# Fitting a minibinder to the KH domain of GTPase Era

The surface this binder covers spans both strands and helices of its target, the KH type-2 domain of GTPase Era from Mesorhizobium japonicum. The strands offer backbone groups for hydrogen bonding and a tryptophan side chain, while the helices present isoleucines and alanines among polar neighbours. The binder is a helical miniprotein of 73 residues.

Target sequence: LHQELPYSSHIETEKWEEKPDGSVRIDQTIYVERDSQKKIVLGHKGETIRAIGQAARMEIAGILEQKVHLFLFVKVRE

Starting binder sequence: SEEEAEEEEARELGGASRARLRRARALTYAYIALKVLERNPSQESVDFIRSIIPPGMADEVARLVVEMIRARQ

Modelled complex:
Amino acid sequence: LHQELPYSSHIETEKWEEKPDGSVRIDQTIYVERDSQKKIVLGHKGETIRAIGQAARMEIAGILEQKVHLFLFVKVRE
Amino acid sequence: SEEEAEEEEARELGGASRARLRRARALTYAYIALKVLERNPSQESVDFIRSIIPPGMADEVARLVVEMIRARQ
């Protein structure tokens, strides 16, 4: 490490909203550096990102012991 | 630093604890790794996954992926 650079997470939590019914809405943006990486995360017709979201939602719900509404977004950020 | 970014995130989101936010991110990273490699088992995918996981989370994410693979056996 030869210089200090601003740290930025490749996943940012944009929203964490507790709902009156006890569920939680979580919005996460996955930042990638190039369009080719975005295509990797999305997969054919979005099938990969949907699989990621379904699996992550279930596991997060288990850890939190709450129903979870998880929304994933993928954005290119240079 | 990673810790400073996590503290700022928790403050900006108000009611969410740092630990819960970190855990949710770690799980999302783990499923990115698992599902991407599952569907695109290539060096390009490996390189991509290595590039996005923060160094401070690498051990936690690796443990989660191993556990996920073992649970599927």

All structures and outcomes here come from computation, and none has been measured in an experiment. Every mutation is in the binder, and each mutant is built from, and compared with, the best design so far.

## 1. L21→W

Does L21→W make the binder stick better to the target?

Prediction: No, it makes modelled binding much worse.

Binder L21, on helix 2, rests against target T13 and W16. With tryptophan there, no reliable bound arrangement emerges. The double ring is probably too bulky for the space that leucine fills against the strand.

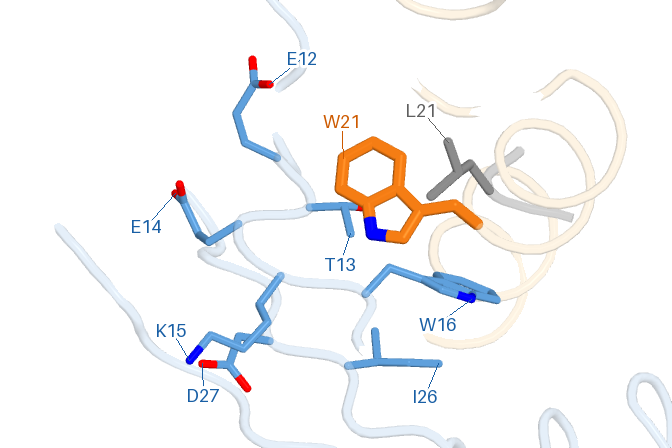
Binder L21→W near target T13, K15 and W16, with the old side chain gray, the new one orange and target residues blue. In every panel, a dashed line is a polar contact in that particular model; the text goes by what most predictions agree on, which may be fewer bonds.

## 2. E9→D

Compared with the best design so far, has binding improved in the E9→D version?

Prediction: No, computed binding has declined sharply.

On binder helix 1, E9 hydrogen-bonds to both the backbone and the side chain of target T13. The mutant cannot be placed on the target with confidence. Aspartate holds the same negative charge one carbon closer to the helix, which may position that charge poorly against the strand.

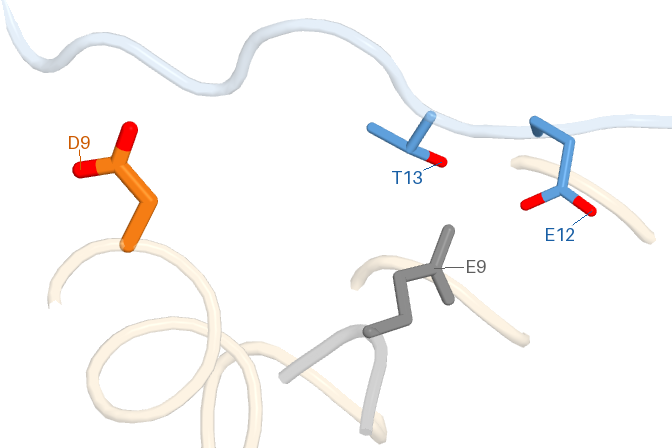
Binder E9→D beside target E12 and T13.

## 3. E44→F

What's the verdict on E44→F?

Prediction: Unfavourable, with far weaker binding expected.

Binder E44, on helix 3, leans on target I40. Phenylalanine can be a good partner for isoleucine, yet this mutant has no dependable docked structure. The rigid ring may crowd a spot where glutamate can bend its charged tip toward water.

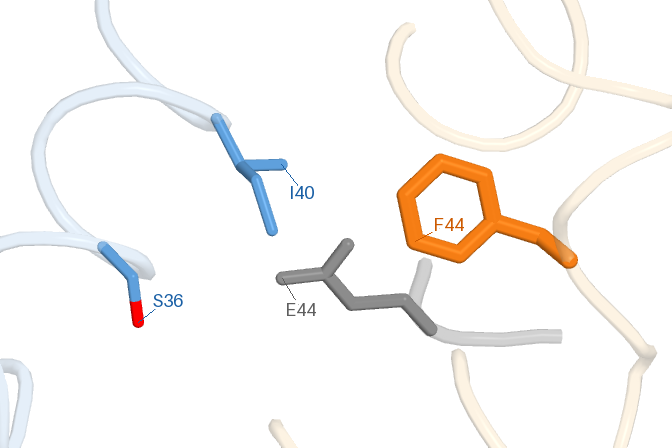
Binder E44→F with target S36 and I40.

## 4. A24→Y + I32→Y

Does A24→Y + I32→Y improve complementarity at the interface?

Prediction: No, modelled binding worsens greatly.

Both positions lie on binder helix 2, where A24 fits against target W16 and I60, and I32 meets target I30 and I52. Two tyrosines plausibly overfill this hydrophobic face, and no convincing complex forms. Their separate effects are unknown.

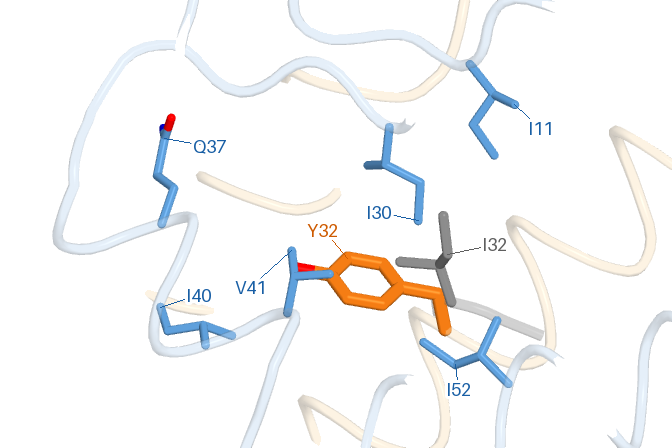
Binder I32→Y among target I11, I30, I40 and I52.

## 5. A16→Y + F48→H

What's the likely effect of A16→Y + F48→H?

Prediction: Likely a large loss in binding.

Binder A16, in a loop, touches target W16, while F48 on binder helix 3 nestles among target V32, Q37, I40 and V41. How the mutant would sit is uncertain. Histidine may be too polar for that mostly greasy patch, tyrosine may be too large for the loop site, or both.

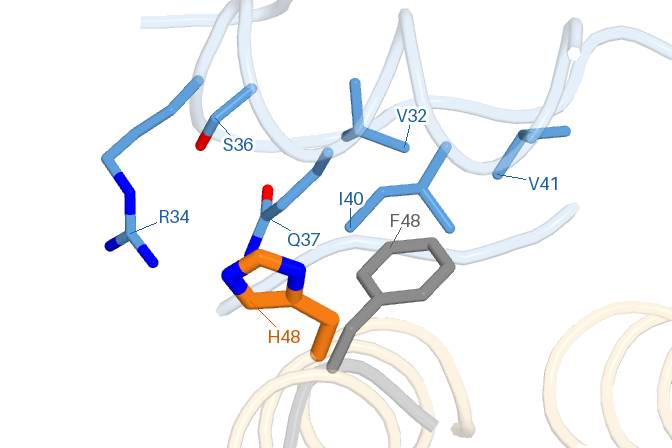
Binder F48→H among target V32, Q37, I40 and V41.

## 6. R39→T + I52→K

Is R39→T + I52→K better, worse or the same for binding the target?

Prediction: Worse, by a wide computed margin.

R39 on binder helix 2 forms a salt bridge with target E47 and lies against T48. Binder I52, on helix 3, only grazes target H10. Threonine cannot keep the salt bridge, and lysine adds a charge near the strand. Either could matter, but the mutant yields no trustworthy arrangement to inspect.

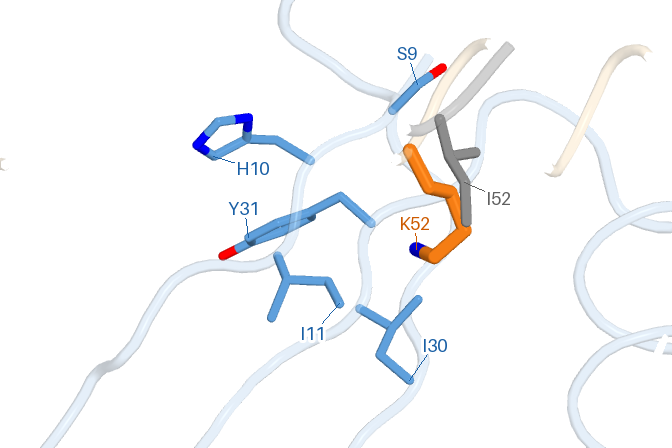
Binder I52→K near target S9, H10, I11 and I30.

## 7. L13→Y

Does L13→Y help the binder hold on to the target?

Prediction: No, it makes the expected binding much weaker.

L13 on binder helix 1 covers target T13 and K15, whereas tyrosine leaves both for target E18. Elsewhere, binder L27 gains target I63 and binder T28 loses target L72. The larger ring seems unable to reproduce leucine's close fit along the strand.

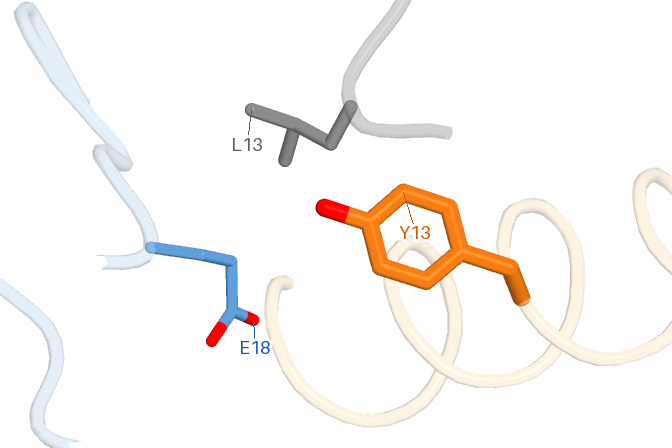
Binder L13→Y with target E18.

## 8. N40→Y

Does the N40→Y version bind better than the best design so far?

Prediction: No, modelled binding has declined.

Binder N40 sits in a loop without a lasting target contact. Tyrosine reaches target I40, but binder F48 loses its own contact with that residue. The new ring may displace a more useful partner, a cost that added packing between binder E9 and target T13 apparently does not cover.

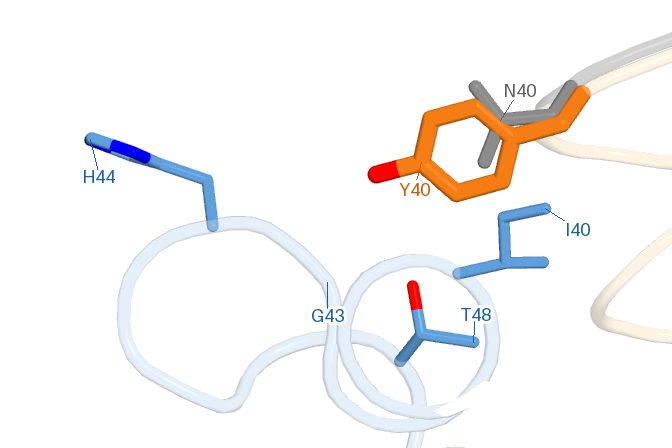
Binder N40→Y near target I40, G43, H44 and T48.

## 9. L21→M + S45→T

What's the verdict on L21→M + S45→T?

Prediction: Unfavourable, with much weaker computed binding.

Methionine keeps leucine's contacts with target T13 and W16. On binder helix 3, S45 brushes target I40 and threonine does not. Binder E44 and F48 also lose I40, although binder R39 gains a hydrogen bond to target T48. Loosened packing around I40 may explain the loss, but neither mutation can be singled out.

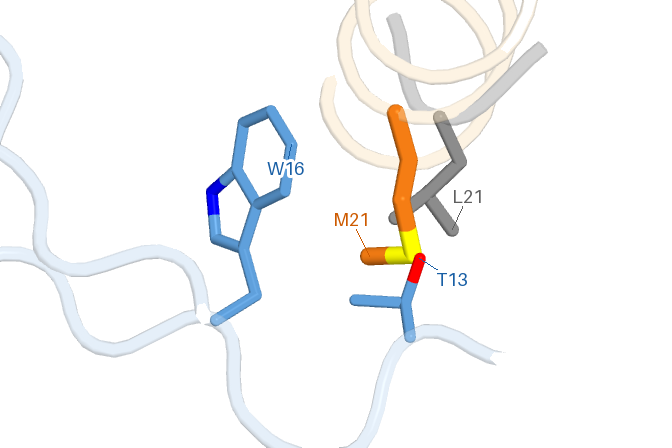
Binder L21→M beside target T13 and W16.

## 10. A16→V

Does A16→V improve the fit with the target?

Prediction: Yes, modelled binding improves.

Alanine and valine at this binder loop position both touch target W16. Valine's two extra methyl groups probably cover the ring more fully, though the contacts alone do not explain the gain: no new partner appears, and binder T28 loses target L72. A16→V is carried forward as the first change to the starting design.

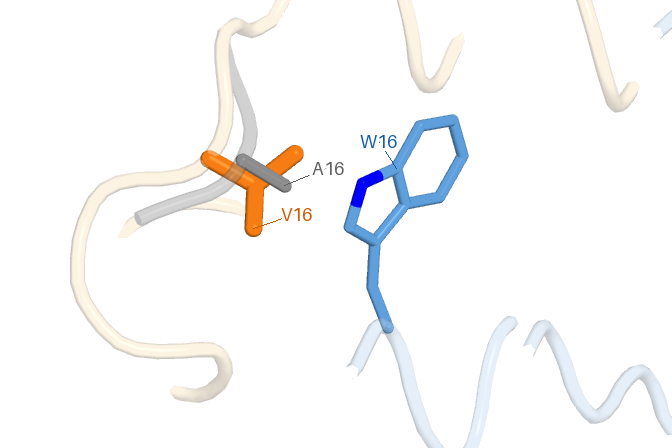
Binder A16→V beside target W16.

## 11. Y31→S + R39→H

What's the likely effect of Y31→S + R39→H?

Prediction: Likely a gain in binding.

On binder helix 2, Y31 lies across target A55, A56 and E59. Serine keeps both alanines, gives up E59 and hydrogen-bonds to the backbone of A56. At binder position 39, histidine replaces the salt bridge to target E47 with packing, stays against target T48 and adds a hydrogen bond to it.

Binder R23 and L27 now reach target I63, and M68 on binder helix 4 meets target E59. The smaller side chains may let the helices settle closer, though the credit cannot be divided. Both mutations are carried forward with A16→V.

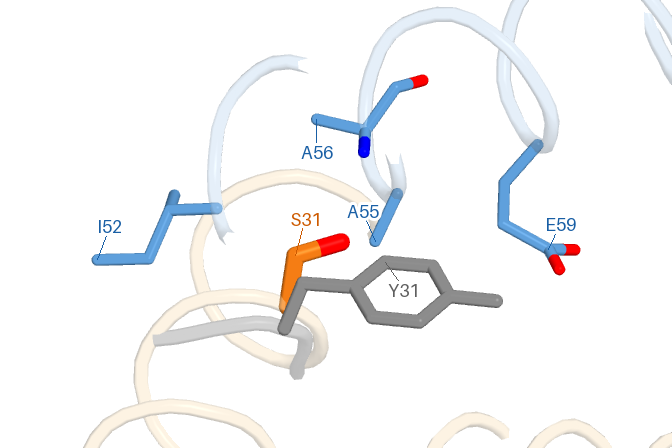
Binder Y31→S near target I52, A55, A56 and E59.

## 12. E2→S + I52→A

Is E2→S + I52→A better, worse or the same as the best design so far?

Prediction: About the same in computed binding.

In this design, neither glutamate nor serine at position 2 of binder helix 1 holds a steady target contact. Trimming binder I52 removes its packing against target H10, while binder S31 picks up target I52. These changes may be minor or may offset each other. Neither mutation is kept.

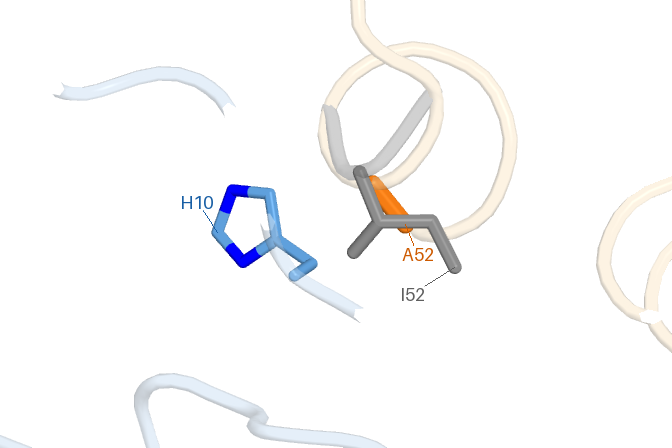
Binder I52→A beside target H10.

## 13. E9→N

Does E9→N make the binder stick better?

Prediction: No, expected binding stays roughly where it was.

Asparagine keeps the hydrogen bond to the backbone of target T13 and loses the one to its side chain. It is about as long as aspartate, so shortening alone seems an unlikely reason for the E9→D result. Charge may be the difference, although the two mutants have different parent designs. Binder E9 stays.

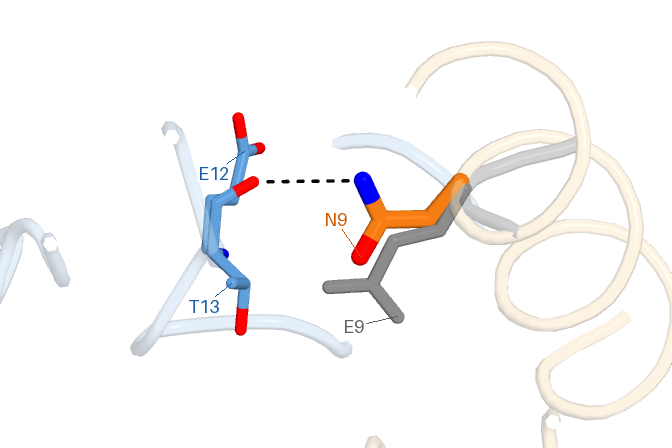
Binder E9→N beside target E12 and T13.

## 14. L27→F

Against the best design so far, has the L27→F version improved binding?

Prediction: No, modelled binding is on a par.

Phenylalanine on binder helix 2 touches target E59, I60 and I63, just as leucine does. Binder E2 regains target Y7, and binder S31 trades target A55 for target I52. The site appears to have room for a ring without rewarding it, and L27 is retained.

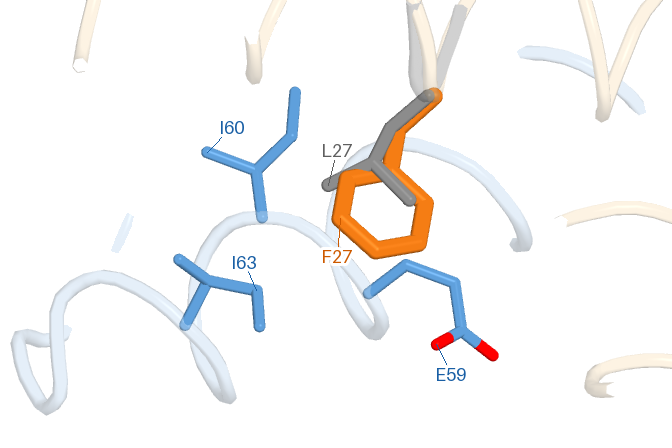
Binder L27→F with target E59, I60 and I63.

## 15. S1→N

What's the verdict on S1→N?

Prediction: Neutral, with computed binding essentially unchanged.

Binder S1, at the tip of the chain, makes only glancing contact with target L5, and asparagine finds no regular partner. Exchanging small polar residues so far out probably matters little. The mutation is not carried forward.

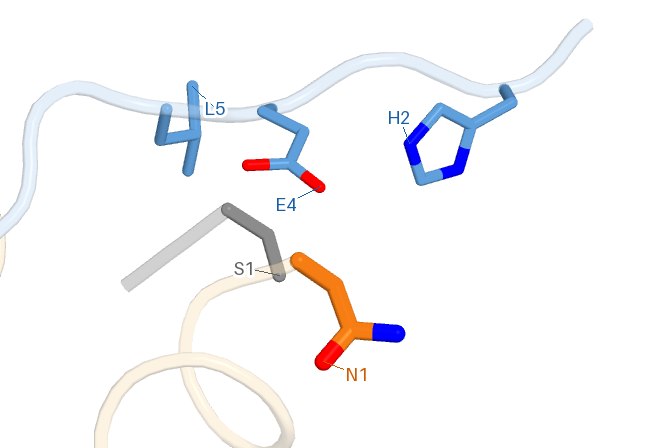
Binder S1→N near target H2, E4 and L5.

## 16. L27→P

Does L27→P improve complementarity with the target?

Prediction: No, modelled binding is about unchanged.

Proline keeps target E59 and I60 but loses I63. Binder R23 gains a hydrogen bond to the backbone of target I63, and the backbone of binder A24 gains one to target Q28. Binder E9 adds packing against target T13, while binder R20 loses target L64.

These shifts may balance out. Proline usually strains a helix, so this result says little about how well the binder would fold alone. L27 stays.

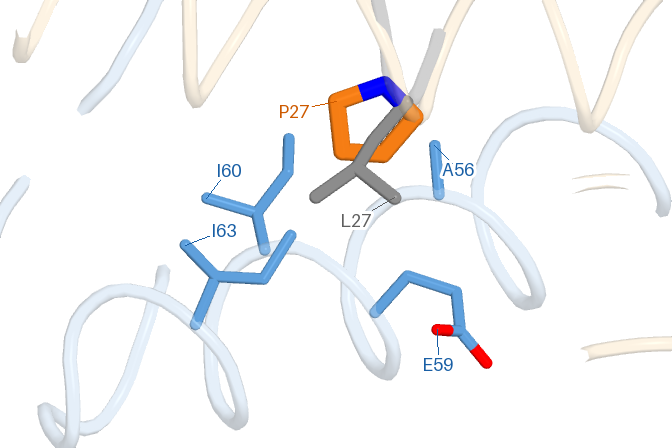
Binder L27→P near target A56, E59, I60 and I63.

## The best design overall

The best design carries A16→V + Y31→S + R39→H. It is predicted to bind far better than the starting design, and its interface is modelled with confidence.

Final binder sequence: SEEEAEEEEARELGGVSRARLRRARALTYASIALKVLEHNPSQESVDFIRSIIPPGMADEVARLVVEMIRARQ

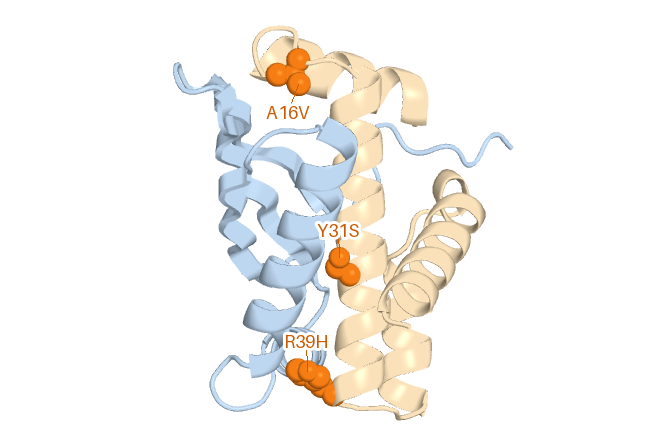
The whole final complex, with the target pale blue, the binder pale orange and the side chains that differ from the start as orange spheres.

## What this target wants from a binder

Along the target's strands, the predictions favour compact aliphatic side chains: binder L13, V16, L21 and A24 around target T13, K15 and W16. Hydrogen bonds accompany this packing, from binder Y29 to the backbone of target H10 and I11, and from binder T28 to target Q28. Glutamate or asparagine at binder position 9 supplies another to the backbone of target T13.

Along the target's helices, they favour S31 and H39 together, polar binder residues that hydrogen-bond to the backbone of target A56 and to T48. Hydrophobic binder I32 covers target I30 and I52, and binder F48 fills the patch around target I40. Binder positions 1, 2 and 27 tolerate the substitutions tried.

The predictions argue against large aromatic rings at binder positions 13, 21, 40 and 44, paired tyrosines at 24 and 32, aspartate at 9, and changes that draw binder F48 away from target I40.